Researcher: The target is the SUKH-4 immunity protein of a Streptomycetaceae toxin-antitoxin system.

Target sequence: MADALRIAITRRDVEEWFGPDEVVRHDLPGIAHEPTRRFLAEVGLPRRAALIGFEPDAEPDPGRDGRIVLGAYGSLRTADQAVLLDGATGRVFAEERYGDPALMSVDVSTLVRNCALVEAIRPGRGPVRTAEELIDLLGETEPELNPGHSFWHTSFALWQLRRAALPGDGLAVRITPAMLDLVYENEFSGYEERQLPAAITHEPTRRFLLDVGLIDAWAYLDMRSDGKPLPTLAELAAERRADWDDEPEPPADAEHLVVLGYVSEDGDLLVDGRTGVVRRWNTGGDEPFLDTLDTDLSTLAFTMWVIGRMHRQGERFGIGIHDVWESIAVDLLSSVDPLAWAEPGGYWEDMILDGINGLGP

Starting minibinder: GEPLTKFETWHLLRYLNRAIKKNPGDKEEAYEEMIELVEKHIENPEQREQFKRIIERYYDGEISRGEMFFTLPNL

This is the structural model for those sequences.
């Protein structure tokens, strides 16, 4: 091990995996471990892979126990956790938000191989291997890793969830009761036609409500399930203004917004009956506002399903979930639910990155 | 009177939250406003007393704002 890297990786291999223009050689004479220094100089690292931006520092960092920063990882808004190389041993560590850096890869050869494997599965189409096969590969080639706290075990378990985001028919994602039953058995049911107001003119949204319904399993997302017709926000606001002093005036398009339930302390959960966009009407503060939660009901359901599946992946694979899961969720969901992630500080960003109670494992 | 439904309770919480936000650092004023809101909008005497007890626990520092807001709609 000290005399060679764990696996044989060539320049040709990494060029095939990442593209020749995306692989950069690095001459880092401060690295005492010769096989690592040679790998970096002759094979190289990708510019970016597996949420890691590779920009190796030339010098060991005294503030990090003399380790060499190879790059940083994280989401678009949190890419500040370093990937660290022990120049004496060739071991690679991931900086953590709290606590000591954890062993990430036994050396740069497995680091780059694992990056390539993540990039092969991350798009969610035509993967080379299943998550089970990739986790087994880690056990075979990197038994030193702790599955209870592993960047790669978490990455292989969670990136495959993107495969479930098949394009829908008129909605962003194809959601089926069978898919939802994997997490939410008996916690959703379709609405009846008589419950759907005329304000819902968007046909794919009507079909979703009839055929799938809404997941009613979270403390912070209460769905109306009393068998009565769903009101428009205009109707509900008129009722409220009759009964409650100081009710804010509803938004101008309130007659088109259908009330589905409640979203976290302050908001009505809405769907725009014309477009299918999921909105929140928030009146809990001094100034009311209308914002966007999800592109449509399918991306709402998909987001809840992904988070629910993340709670179950530890049980399925016998692994602990590493903090990188937040960055994986952001990358995965932003690719599927563009309106939910178009602006910083959206509802789902806060729920995932802040670990709000009721969502946590 | 009939008790507030779960969704009417969620709506009341917006007013309670407003009372807290309008009175930063003045927990007594926020408490008094919250009690007034409960008296005004909850007609059912049993529900009204339940809500007052939970708000009082918040005022006394026994529970946080978040714990109060999670508890009230789930009573």
């Amino acid at each position: 091990m000290a005399d060679a890297l764990r696996i044989a990786i060539t320049r040709r291999d990494v060029e095939e995996w990442f593209g020749p223009d995306e692989v950069v050689r690095h001459d880092l004479p401060g690295i005492a471990h010769e096989p690592t220094r040679r790998f970096l100089a002759e094979v190289g690292l990708p510019r970016r892979a597996a949420l890691i931006g590779f920009e190796p520092d030339a010098e060991p960092d005294p503030g990090r126990d003399g380790r060499i920063v190879l790059g940083a990882y994280g989401s678009l808004r949190t890419a500040d956790q370093a990937v660290l190389l022990d120049g004496a041993t060739g071991r690679v560590f991931a900086e953590e938000r709290y606590g000591d850096p954890a062993l990430m890869s036994v050396d740069v050869s497995t680091l780059v191989r694992n990056c390539a494997l993540v990039e092969a599965i991350r798009p969610g189409r035509g993967p080379v291997r299943t998550a089970e096969e990739l986790i087994d590969l880690l056990g075979e080639t990197e038994p030193e890793l702790n599955p209870g706290h592993s960047f790669w075990h978490t990455s292989f378990a969670l990136w495959q969830l993107r495969r479930a985001a098949l394009p829908g028919d008129g909605l962003a994602v194809r959601i089926t009761p069978a898919m939802l039953d994997l997490v939410y058995e008996n916690e959703f049911s379709g609405y009846e036609e008589r419950q759907l107001p005329a304000a819902i003119t968007h046909e794919p949204t009507r079909r979703f409500l009839l055929d799938v319904g809404l997941i009613d399993a979270w403390a912070y997302l209460d769905m109306r399930s009393d068998g009565k017709p769903l009101p428009t926000l205009a109707e509900l606001a008129a009722e409220r203004r009759a009964d409650w002093d100081d009710e804010p005036e509803p938004p101008a398009d309130a007659e088109h917004l259908v009330v589905l339930g409640y979203v976290s302390e302050d908001g009505d959960l809405l769907v725009d009956g014309r477009t299918g966009v999921v909105r929140r009407w928030n009146t809990g503060g001094d100034e009311p506002f209308l914002d966007t939660l999800d592109t449509d009901l399918s991306t709402l359901a998909f987001t809840m399903w992904v988070i629910g599946r993340m709670h179950r992946q530890g049980e399925r694979f016998g692994i602990g979930i590493h903090d990188v899961w937040e960055s994986i969720a952001v990358d995965l969901l932003s690719s599927v639910d563009p309106l939910a992630w178009a602006e910083p500080g959206g509802y789902w960003e806060d729920m995932i990155l802040d670990g709000i109670n009721g969502l946590g494992p | 009177g009939e008790p507030l439904t779960k969704f009417e309770t969620w709506h009341l919480l917006r007013y309670l939250n407003r009372a807290i936000k309008k009175n930063p650092g003045d927990k007594e004023e926020a408490y008094e406003e919250m009690i007034e809101l409960v008296e005004k909008h909850i007609e059912n005497p049993e529900q009204r007393e339940q809500f007052k007890r939970i708000i009082e626990r918040y005022y006394d520092g026994e529970i946080s704002r978040g714990e109060m807001f999670f508890t009230l709609p789930n009573l």

Modeller: None of these binders was made or tested; their structures and binding effects are all predictions.

Researcher: The first mutant is L12Y, in the binder's helix 1, where leucine rests against the target's W244. What happens?

Modeller: Predicted affinity is lower, so the starting design remains the running best. The mutant cannot be placed reliably on the target, leaving its contacts unknown. Tyrosine may be too bulky beside W244.

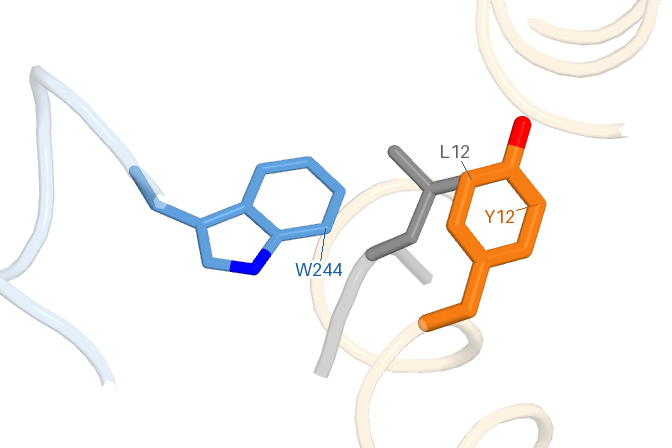
L12Y, with the old side chain in gray, the new one in orange and the target's W244 in blue. Only one of the repeated predictions is pictured each time, with dashes for its possible hydrogen bonds; the text counts only contacts that most of the models share.

Researcher: The binder's Y15 also touches W244, and hydrogen-bonds to the target's E247 and D245 backbone. What about Y15R?

Modeller: Predicted affinity is about the same, and the swap is not kept. Arginine preserves the W244 and D245 contacts and forms a salt bridge with E247, so it probably does much the same job as tyrosine.

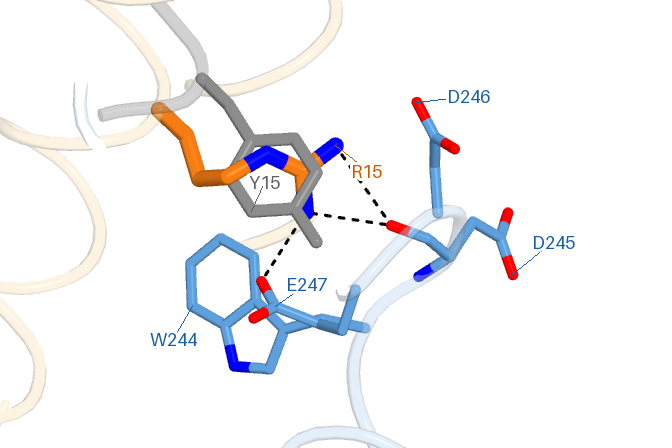
Y15R beside target residues W244, D245 and E247.

Researcher: And F7E? That helix 1 phenylalanine lies against the target's R224 and G261.

Modeller: It brings a large predicted gain and becomes the running best. Glutamate forms a salt bridge with R224 and touches the target's Y262, while the binder's L13 and N17 pick up contacts. Pairing with the arginine's charge seems more useful than laying a ring against it.

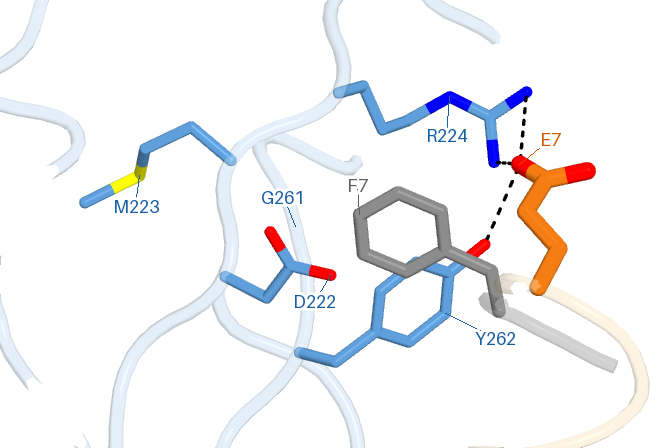
F7E beside target residues R224, G261 and Y262.

Researcher: What if E7R replaces that glutamate, the partner of R224?

Modeller: Predicted affinity is far lower. Arginine reaches the target's D226 for a salt bridge but lies against R224, and the binder's K6 loses its bridge to the target's D222. Repulsion from R224 likely contributes.

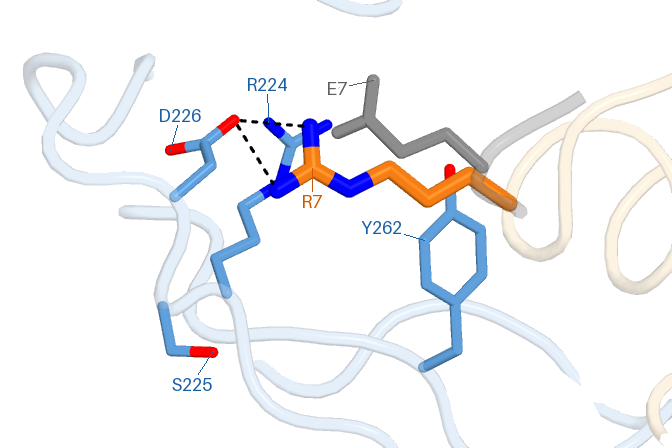
E7R near the target's R224, D226 and Y262.

Researcher: Further along helix 1, R18 hydrogen-bonds to the backbone of the target's T283 and touches G284 and G285. How does R18Y fare?

Modeller: The predicted loss is large, with no dependable model of the complex. Perhaps a rigid ring cannot follow this loop as flexible arginine does.

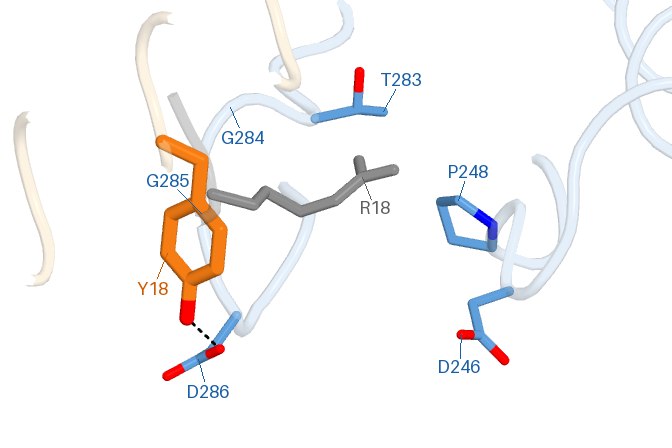
R18Y by the target's T283, G284 and G285.

Researcher: Y15G swaps the binder's tyrosine, which meets W244, D245 and E247, for glycine. What follows?

Modeller: It is expected to reduce affinity. Glycine makes no lasting contact with the target, and its flexibility may also loosen helix 1.

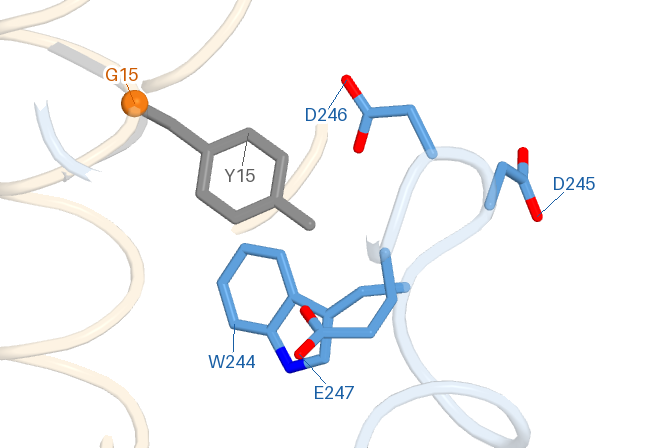
Y15G with target residues W244, D245 and E247.

Researcher: In the binder's helix 2, H41 also leans on W244. What does H41M do?

Modeller: Predicted affinity drops sharply, although methionine still touches W244. Several helix 1 contacts shift, with L13 and N17 leaving the target's E265, but the contacts do not clearly explain so large a loss.

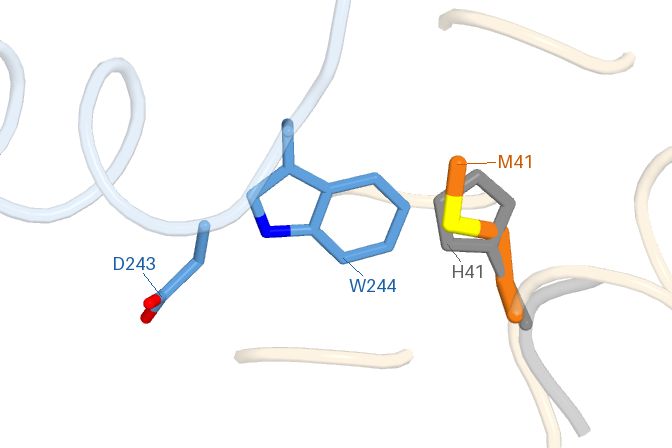
H41M next to the target's D243 and W244.

Researcher: Back at the binder's E7, which contacts R224 and Y262, what about E7Y?

Modeller: That is a predicted loss, so the running best still carries only F7E. Tyrosine touches R224, D226 and Y262 and hydrogen-bonds to the target's backbone at M223 and S225. These broader contacts apparently cannot replace the charge pair.

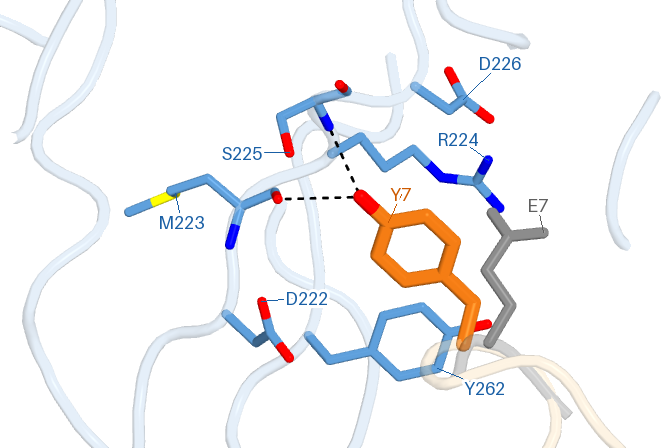
E7Y among target residues M223, R224, S225, D226 and Y262.

Researcher: P73, in the binder's helix 4, has no consistent contact with the target. How does P73K compare?

Modeller: Predicted affinity is higher, making F7E/P73K the running best. Lysine hydrogen-bonds to the target's A219 backbone and forms a salt bridge with D222. The binder's K6 and W10 give up their polar links to D222, but the new anchor on helix 4 seems to outweigh that.

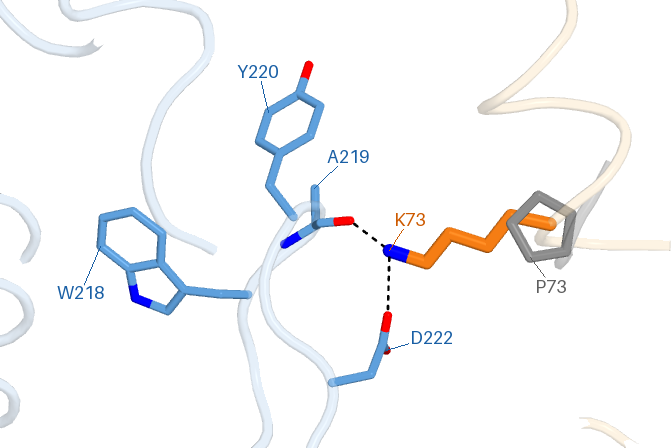
P73K near the target's A219 and D222.

Researcher: And H11R? This helix 1 histidine hydrogen-bonds to the target's R240 and E247 and sits against W244.

Modeller: It is expected to reduce affinity greatly, and how the mutant would sit is uncertain. A compact, largely neutral histidine may fit between opposite charges, where a longer, positive arginine would crowd the site and repel R240.

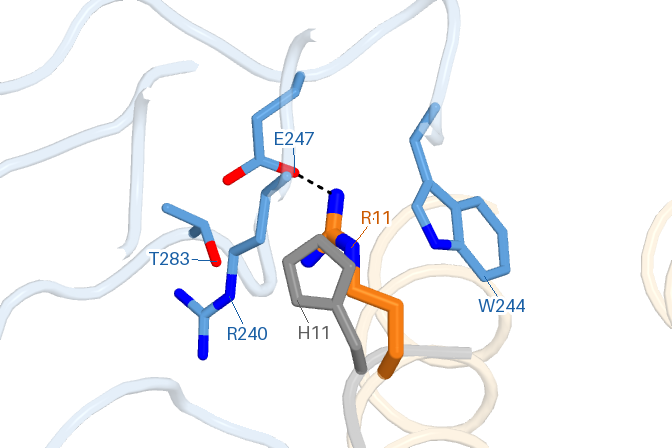
H11R with target residues R240, W244 and E247.

Researcher: The binder's E7 now hydrogen-bonds to Y262 as well as pairing with R224. What comes of E7M?

Modeller: Predicted affinity is lower. Methionine touches both residues but makes neither polar link, again suggesting that the negative charge matters.

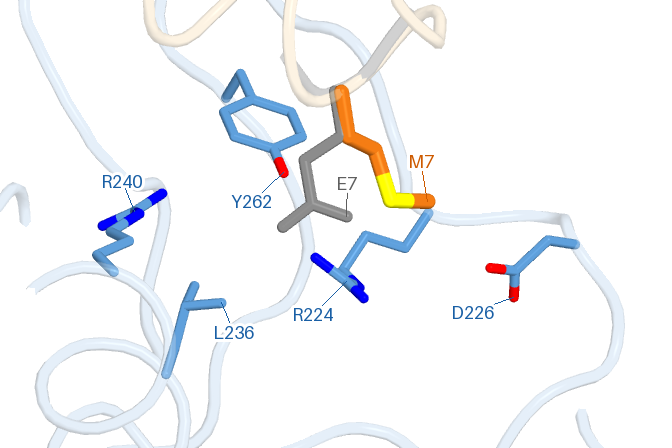
E7M beside the target's R224 and Y262.

Researcher: W10, in helix 1, lies against the target's strand residues D222 and Y262. What about W10M?

Modeller: This swap is expected to enhance affinity, and it joins the running best. Methionine fits against the target's Y262 and S264, while the binder's K6 regains its salt bridge with D222. The slimmer side chain may leave room for both K6 and K73 to reach that aspartate.

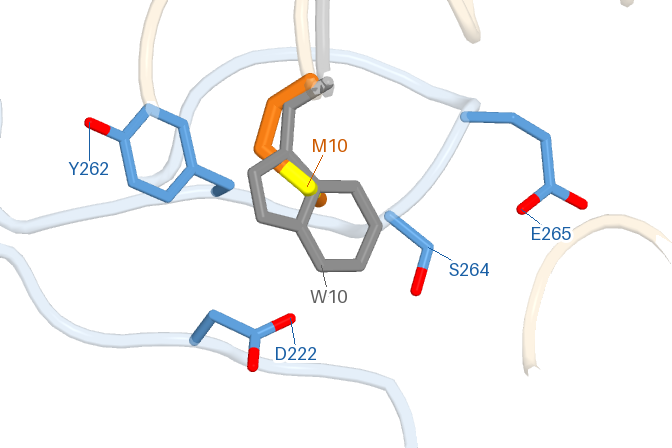
W10M among target residues D222, Y262 and S264.

Researcher: In this design, E7 bridges to the target's R224 and R240 and touches L236. How does E7K do?

Modeller: It gives a large predicted loss. Lysine pairs with the target's E239 instead, and the binder's K6 and R14 lose some packing. As with E7R, a positive charge seems poorly suited to a site bordered by arginine.

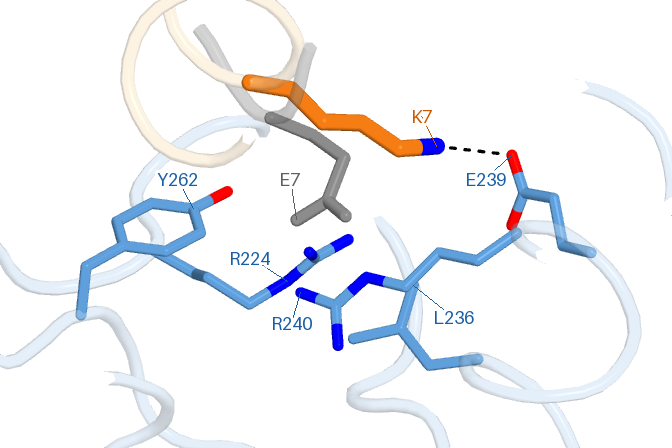
E7K near the target's R224, E239 and R240.

Researcher: The binder's K73 holds D222 and the A219 backbone. What happens with K73I?

Modeller: Predicted affinity falls, so lysine stays. Isoleucine touches the target's S264 but can supply neither the salt bridge nor the hydrogen bond, which probably accounts for the loss.

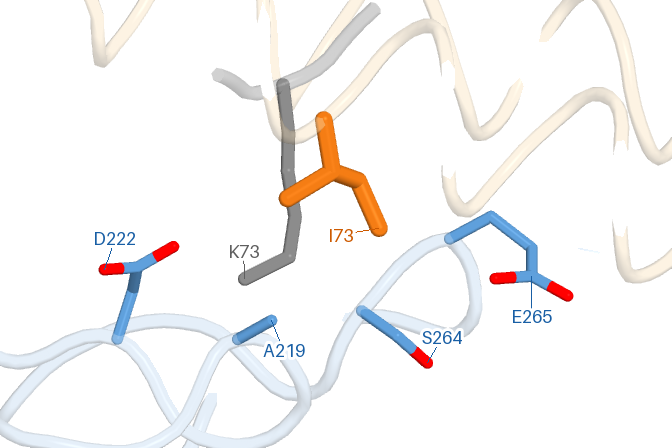
K73I with target residues A219, D222 and S264.

Researcher: And Y15E, where the binder's tyrosine still meets W244, D245 and E247?

Modeller: The result is a predicted loss. Glutamate keeps touching W244 but puts a negative charge near E247, and the binder's H11 loses its hydrogen bond to R240. Repulsion is a plausible cause, given that arginine is tolerated here.

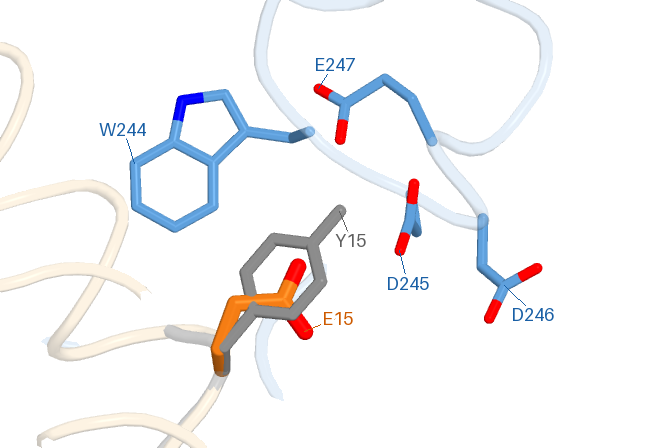
Y15E beside the target's W244, D245 and E247.

Researcher: Which design is best overall?

Modeller: F7E/W10M/P73K, whose predicted affinity is far higher than the starting design's and whose interface is modelled with confidence.

Its sequence: GEPLTKEETMHLLRYLNRAIKKNPGDKEEAYEEMIELVEKHIENPEQREQFKRIIERYYDGEISRGEMFFTLKNL

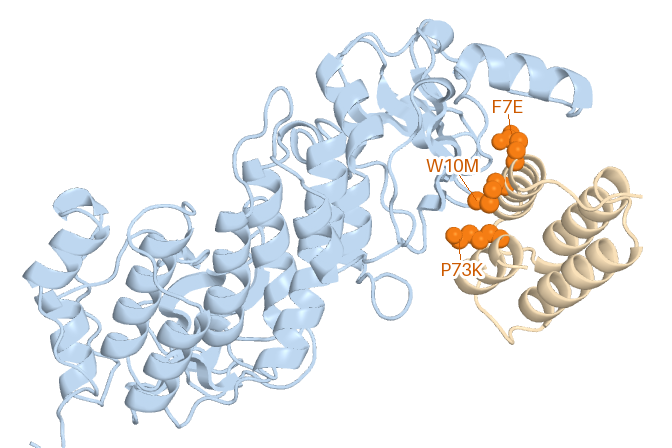
The whole complex, with the target in pale blue, the binder in pale orange and the F7E/W10M/P73K side chains as orange spheres.

Researcher: What does this target want from a binder?

Modeller: The predictions favor an interface carried by helix 1 and supported by helices 2 and 4. They prefer glutamate at binder position 7, facing the target's R224 and R240, and lysine at 73, facing D222 and the A219 backbone. At 10, flexible methionine is preferred to tryptophan against Y262.

Around the target's W244, they favor keeping the binder's H11, L12 and H41, with tyrosine or arginine at 15 to lie on the ring and donate hydrogen bonds to the acidic loop. The binder's R18 is worth keeping beside the T283 loop.

They disfavor a positive charge at 7 and, less strongly, tyrosine or methionine there. Also to be avoided are arginine at 11, tyrosine at 12 or 18, glycine or glutamate at 15, methionine at 41 and isoleucine at 73.